# A nanobody on the strands of a Cyanovirin-N domain

The surface covered by this nanobody was a patch of strands and neighbouring loops on a Cyanovirin-N domain-containing protein from Collybiopsis luxurians FD-317 M1.

Target sequence: MPFDRTYQNPHLVNSYLTIKYANKNLVLDLDTCLSIANGRLVWGGRGGISALRNQSLSGSDLSGEVEYRGKWVPVQLDLSTNIQVKNNRLQYIATPTRASTPVNRPSPAAPAPAPAPV

Starting nanobody: QVQLQESGGGLVQAGESLRLSCAASGGTSSLYAMGWFRQAPGKEREFVASITWSSGISYAMDFVKGRFTISRDNSKNTLYLQMNSLKPEDTAVYYCAATTRRSTTVLPEDFDYWGQGTQVTVSS

Computed backbone of the complex, before any changes:
Amino acid sequence: MPFDRTYQNPHLVNSYLTIKYANKNLVLDLDTCLSIANGRLVWGGRGGISALRNQSLSGSDLSGEVEYRGKWVPVQLDLSTNIQVKNNRLQYIATPTRASTPVNRPSPAAPAPAPAPV
Amino acid sequence: QVQLQESGGGLVQAGESLRLSCAASGGTSSLYAMGWFRQAPGKEREFVASITWSSGISYAMDFVKGRFTISRDNSKNTLYLQMNSLKPEDTAVYYCAATTRRSTTVLPEDFDYWGQGTQVTVSS
């Protein structure tokens, strides 16, 4: 189920995500499933929301600032990738290990100069 | 693949304004966020501002807050940076960047697509 079509009134109070679903308020403590790593808000671990300031939620887009190298810097994360309602509970779903599709990251090799025609 | 083309750079006097543009093409329906970075000679590339593509949530670093405004025009797939009250320390190459990943931060490695850069030079 898409987060933004089914879940009404998503909001965050401290670390607690609340949505309305089927006329019930469902709550998940995001500090149990988010953390900070290298200036990033990442799935898994703990304390990610408690490390934010100026956090806000727009639909499924969580945003805020984290301290990184002595400065407060912005972070953003789409909650819909790993948050769903299952069995009438708002749950974190870890990304499953899949049969891998090879990911070739192109190295930015400097292109050889094309020979100029004469 | 997403392709980005910057324009709008140039030479201006301190206190003047410039507007940078970045046109996005190819695969733009999957964009999550776009942003601006800058790099002065001999310095690391640094984050300037970003905007979430669908929701329009934007951030700018404190060193440009109140002077620079990031915006977008989804009908033209174009990102903008309005730069006001320019200072000589704003002199840099400005890069447009984009990501289809569903999270972002201020690190260049979180952005998979980059423009070629546009030079902004602010004389005193």

Numbering runs sequentially along each chain, without an antibody scheme. The nanobody's CDR3 lay along the target strand from V73 to D78 and reached target R40 and Y68, while CDR1 and CDR2 met the side bearing target S58, D61 and E65. All structures, and all verdicts on whether binding rose, fell or held, were computed rather than measured. Each candidate was made from the working design, the best so far, and compared with it. Mutations always refer to the binder.

## CDR2 and CDR3 around the central strand

The first candidate carried I57E in CDR2, where the isoleucine had packed against target S58. Following this mutation, predicted binding was reduced. The model could not place the binder reliably, so no new contacts could be read. A negative charge may have been unwelcome near the acidic target D61.

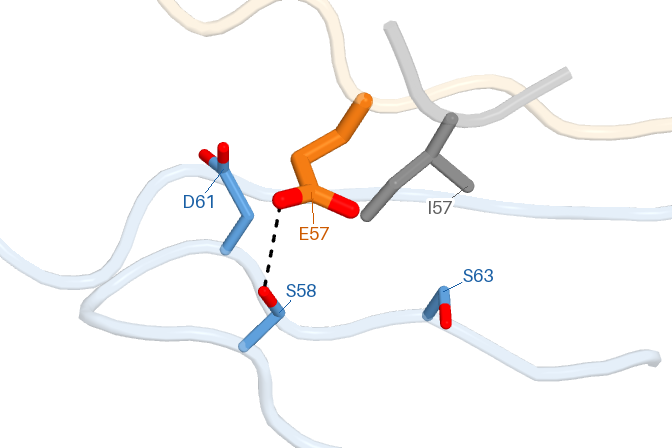
Binder mutation I57E near target S58, D61 and S63, with the old side chain gray, the new one orange and target residues blue. Only one of the repeated predictions is pictured each time, with dashes for its possible hydrogen bonds; the description keeps to bonds found in a majority of the models.

T104S and L107V shortened two CDR3 side chains. T104 had hydrogen-bonded to target Q76, including backbone to backbone, and L107 had rested on target Y68. Under these mutations, the computed affinity moved downward, again without a trustworthy pose. Each removed a carbon, plausibly loosening the packing, but their effects could not be separated.

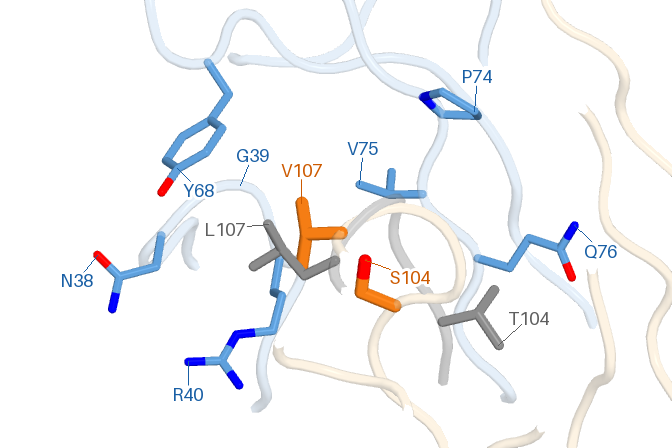
T104S and L107V with target N38, G39, R40, Y68 and P74 to Q76.

Y59W enlarged a CDR2 residue that had leaned on target E65 and P74. After this mutation, the binder showed a predicted loss in affinity relative to the working design. Its placement was uncertain, though the larger ring may simply have lacked room.

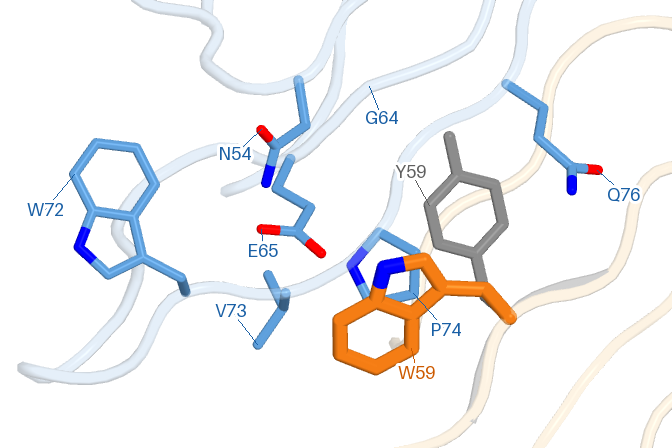
Y59W, laid onto the earlier design's pose, near target E65, P74 and Q76.

Y59V replaced the same tyrosine, against target E65 and P74, with a small branched side chain. In this mutant, modelled binding was greatly enhanced, and it became the working design. The binder shifted, V59 packed on target P74 and Q76, and both binder S50 and the backbone of binder I57 gained hydrogen bonds to that glutamine. Removing the ring probably let CDR2 settle against the strand.

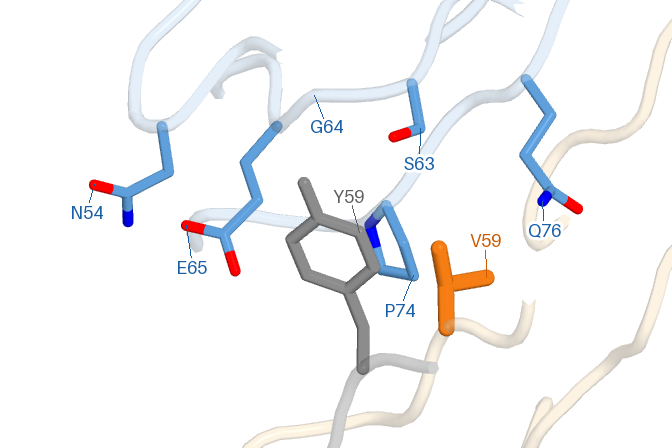
Y59V with target S63, E65, P74 and Q76.

R102T altered a CDR3 arginine that had packed on target D78 and T81, holding D78 by both a salt bridge and a backbone hydrogen bond. Engineered into the working design, it was predicted to loosen binding. The pose shifted, and threonine kept the backbone bond and the T81 contact but lost the salt bridge and packing with D78. The long, positive side chain evidently mattered.

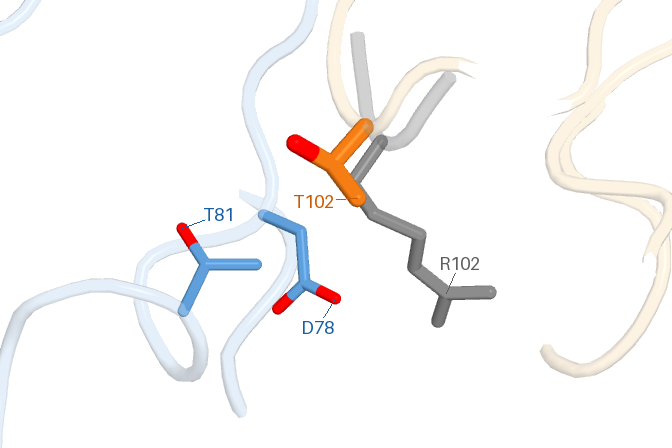
R102T with target D78 and T81.

T52N came together with V59Y. T52 had only grazed target D61 and Q76, while V59 had sat on target P74 and Q76. The predicted grip of this variant loosened sharply. N52 hydrogen-bonded to target Q76, and Y59 returned to target E65 and P74 while bonding to the backbone of target W72. Despite these and other gains, binder S50 and S55 lost their bonds to target Q76 and D61, respectively. The restored ring was the likelier cause, given the earlier single mutation.

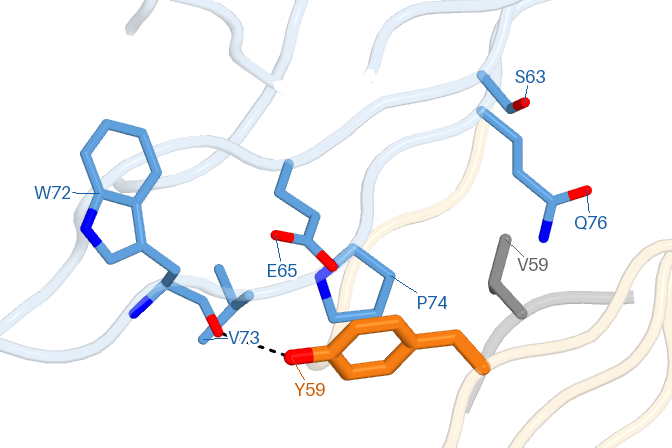
V59Y with target E65, W72, P74 and Q76.

## The R40 and Y68 patch and the strand beside it

S54R and L107F were tried together. S54 had made no lasting target contact, and L107 had packed on target R40 and Y68. Following the pair, computed binding was enhanced, and both mutations were carried forward. R54 also stayed clear of the target, whereas F107 extended the packing to target N38 and G39. A broad ring plausibly covered this patch better, although its contribution was not isolated.

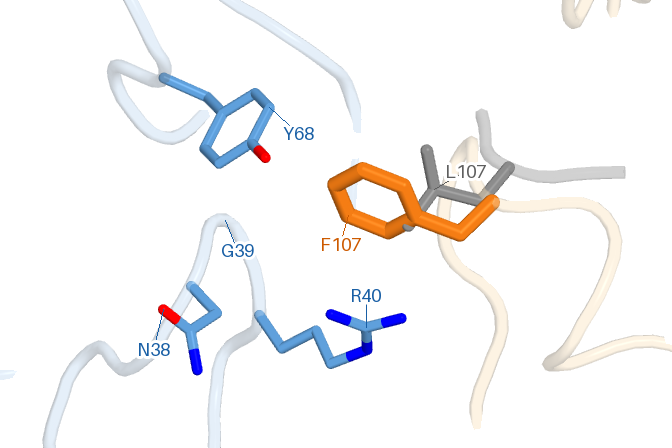
L107F with target N38, G39, R40 and Y68.

The next candidate combined A33F, at a CDR1 position with no consistent contact, and V59Y, at the valine against target P74 and Q76. Under these mutations, the predicted affinity moved steeply downward. F33 merely brushed target Q76, Y59 lay on target E65 and P74, and the pose shifted. Binder R54 gained a salt bridge to target D61, but binder I57 and T104 each lost a hydrogen bond to target Q76. This again suggested that a ring at 59 disturbed the bonding around that glutamine, though F33 may have contributed.

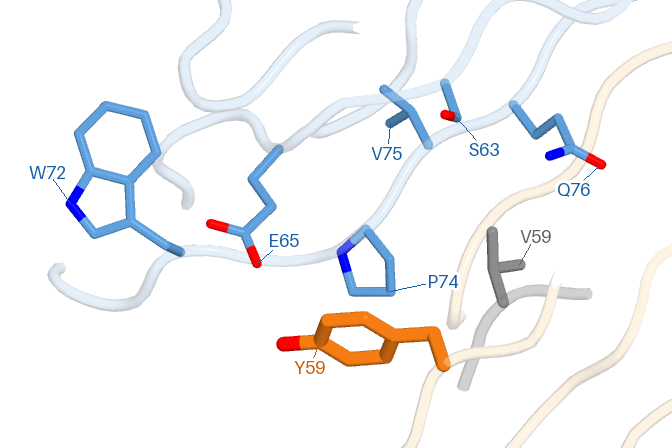
V59Y with target E65 and P74 to Q76.

S103D and T104L changed the CDR3 stretch in which S103 had packed on target L77 and T104 had hydrogen-bonded to target Q76. After them, the binder showed a modelled loss in affinity. D103 hardly reached the strand, and L104 kept the backbone pairing and packed on Q76 but lacked threonine's additional hydrogen bond. Binder S50 also lost its bond to Q76. Removing the hydroxyl, or placing an acid near target D78, could each have been costly.

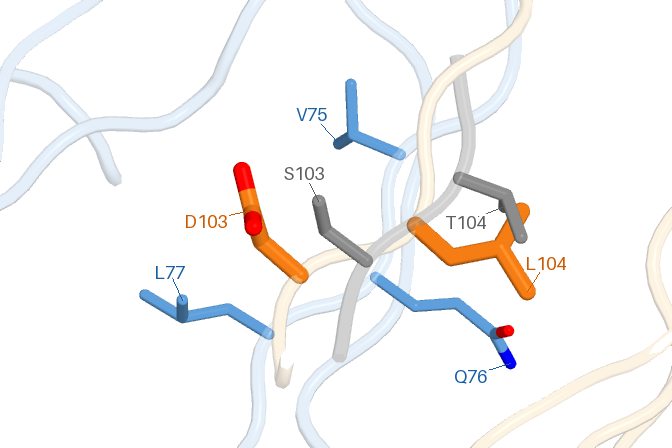
S103D and T104L with target V75, Q76 and L77.

V59M and F107Q replaced the valine on target P74 and Q76 and the ring covering target N38, G39, R40 and Y68. In this double mutant, predicted binding was greatly diminished. Q107 hydrogen-bonded to target R40, Y68 and the N38 backbone, and M59 added contact with target V75, yet the pose shifted and binder S50 lost its bond to target Q76. The longer methionine may have displaced CDR2, but the blame could not be assigned to either mutation.

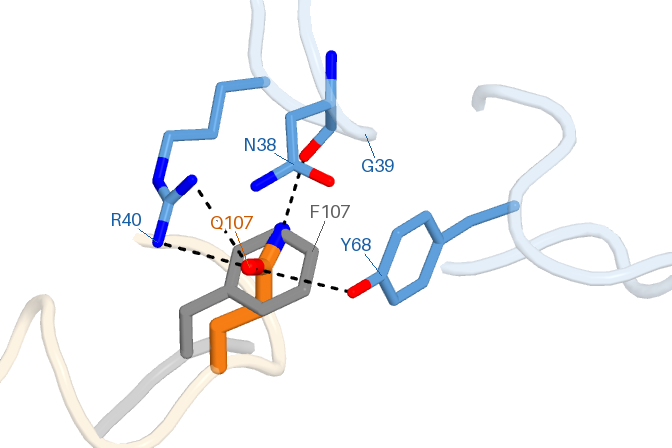
F107Q with target N38, G39, R40 and Y68.

F107M changed that same ring, while D110W removed an aspartate that had formed a salt bridge with target R40. Engineered into the working design, the pair was predicted to preserve binding and was not kept. M107 retained most of the ring's contacts and W110 packed on R40, while binder E109 also lost its salt bridge to that arginine. New packing may have offset the lost charge pairs.

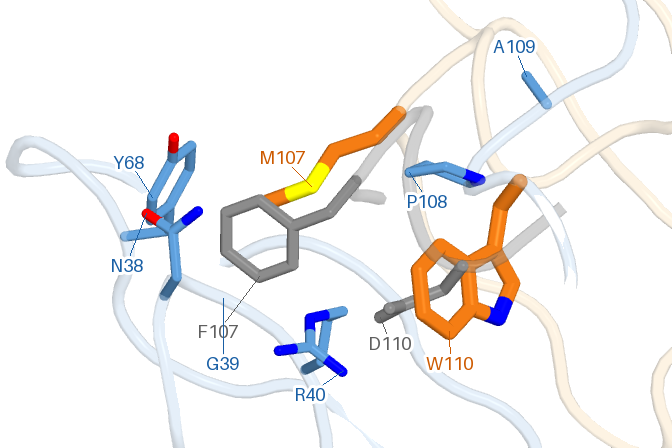
F107M and D110W with target N38, R40, Y68 and P108.

## Around D61 and the rim of the interface

I57T was paired with F111W. I57 had packed on target S58 and bonded through its backbone to target Q76, while F111 had skimmed P108 in the target's tail. The modelled grip of this variant tightened, and it became the working design. T57 kept the backbone bond but left S58, and W111 made no stable contact. Elsewhere, binder T52 packed on target D61, and binder Y32 and T104 gained bonds to the backbones of target D78 and Q76, respectively. A small, uncharged residue at 57 may have allowed closer seating, but neither mutation was tested alone.

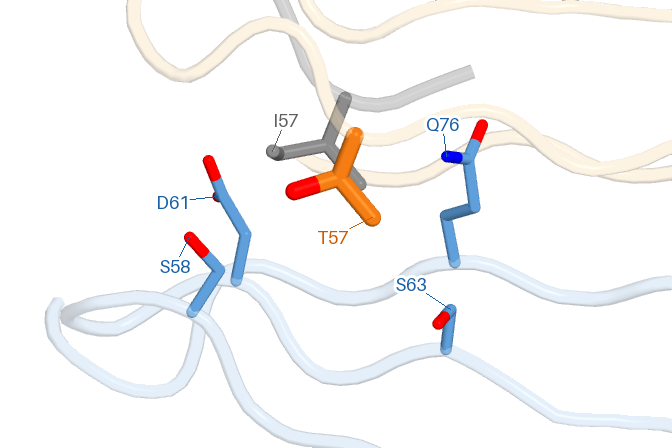
I57T with target S58, D61, S63 and Q76.

S58D and D112R altered binder residues that had only lightly touched target Q76 and P108, respectively. Following them, predicted binding was essentially unaltered, and the working design stood. D58 remained marginal and R112 found no steady partner, so these charges probably lay too far out to matter.

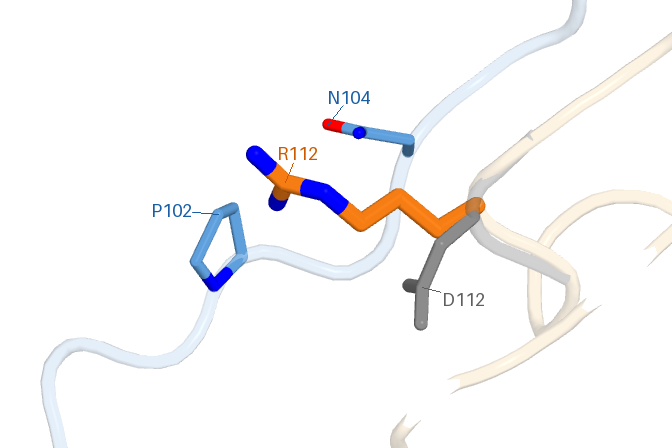
D112R, with the old binder laid onto the new pose, and target P102 and N104.

S55R replaced a CDR2 serine that had hydrogen-bonded to target D61. Under this mutation, the computed affinity did not move appreciably, and it was set aside. R55 packed on target S58 and G59 and bonded to the S58 backbone, while binder T57 took over bonding to D61. The exchange apparently came out even.

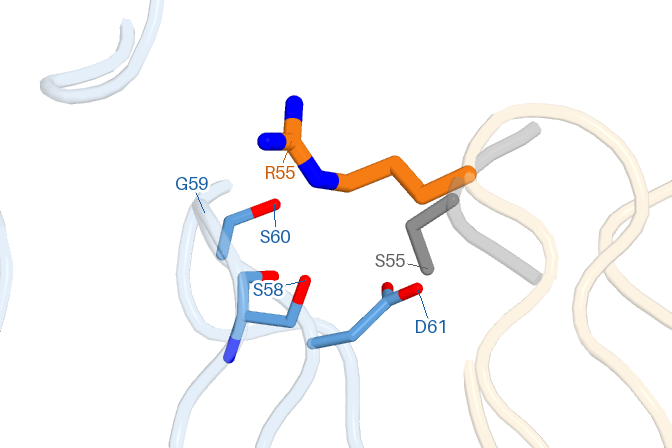
S55R with target S58, G59, S60 and D61.

F107R put a positive charge where the ring had covered target N38, G39, R40 and Y68. After it, the binder showed predicted parity with the working design, which was retained. R107 packed on N38 and Y68 and bonded to the N38 backbone, but sat close to the like-charged R40, which lost its salt bridge with binder E109. Arginine's flat end may have substituted for the ring, with a new salt bridge from binder E44 to target R69 perhaps offsetting the repulsion.

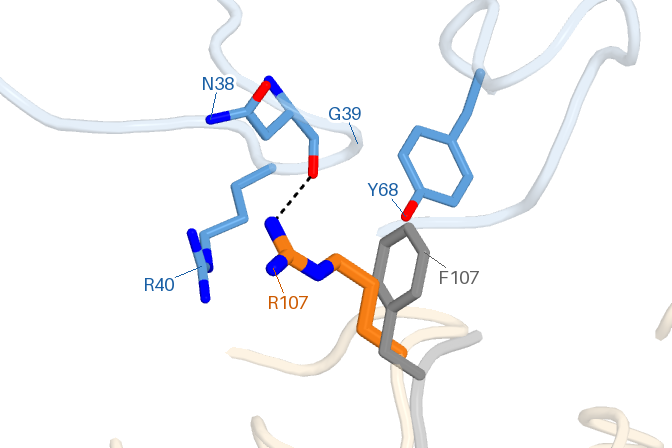
F107R with target N38, G39, R40 and Y68.

Y32W was combined with S58G. Y32 had packed on and hydrogen-bonded to target D61 and D78, while binder S58 had scarcely met target Q76. In this mutant, modelled binding was preserved, and neither change was kept. The pose shifted, G58 stayed peripheral, and W32 lost the hydrogen bonds but packed across target D61, Q76, L77 and D78. Wider packing seemingly compensated.

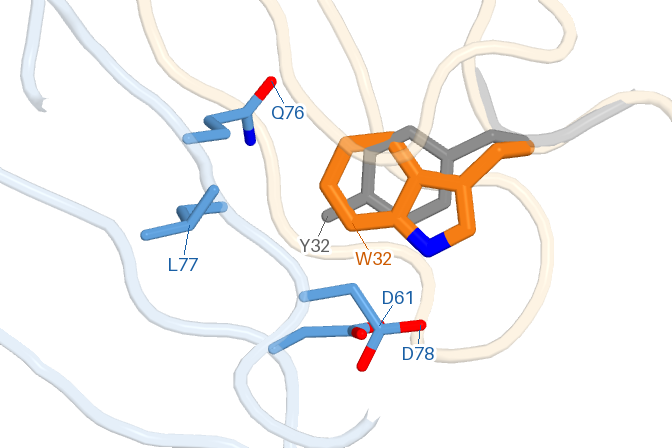
Y32W with target D61, Q76, L77 and D78.

## The interface as a whole

The best design carried S54R, I57T, Y59V, L107F and F111W. Its interface was confidently modelled, and it was predicted to bind far better than the starting nanobody.

Final sequence: QVQLQESGGGLVQAGESLRLSCAASGGTSSLYAMGWFRQAPGKEREFVASITWRSGTSVAMDFVKGRFTISRDNSKNTLYLQMNSLKPEDTAVYYCAATTRRSTTVFPEDWDYWGQGTQVTVSS

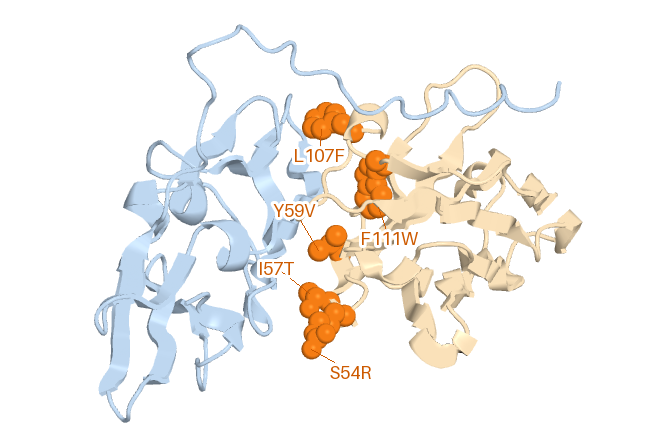
The final complex, with the target pale blue, the binder pale orange and side chains that differ from the start as orange spheres.

The predictions favored a binder seated closely on the target strand from P74 to D78, with target Q76 hydrogen-bonded by binder S50, T104 and the backbone at 57. The clearest preference was for a compact hydrophobic residue, valine, at binder position 59 against target P74. Arginine suited binder position 102 opposite target D78, and small uncharged residues suited 57 and 103. A large side chain able to pack, such as phenylalanine, suited binder position 107 over target N38, G39, R40 and Y68. The binder's contacts from 32, 55 and 110 proved more exchangeable.

The predictions argued against aromatic or long side chains at binder position 59, an acid at 57, threonine at 102 and, less certainly, changes to T104. New hydrogen bonds elsewhere did not rescue candidates that lost existing ones to target Q76.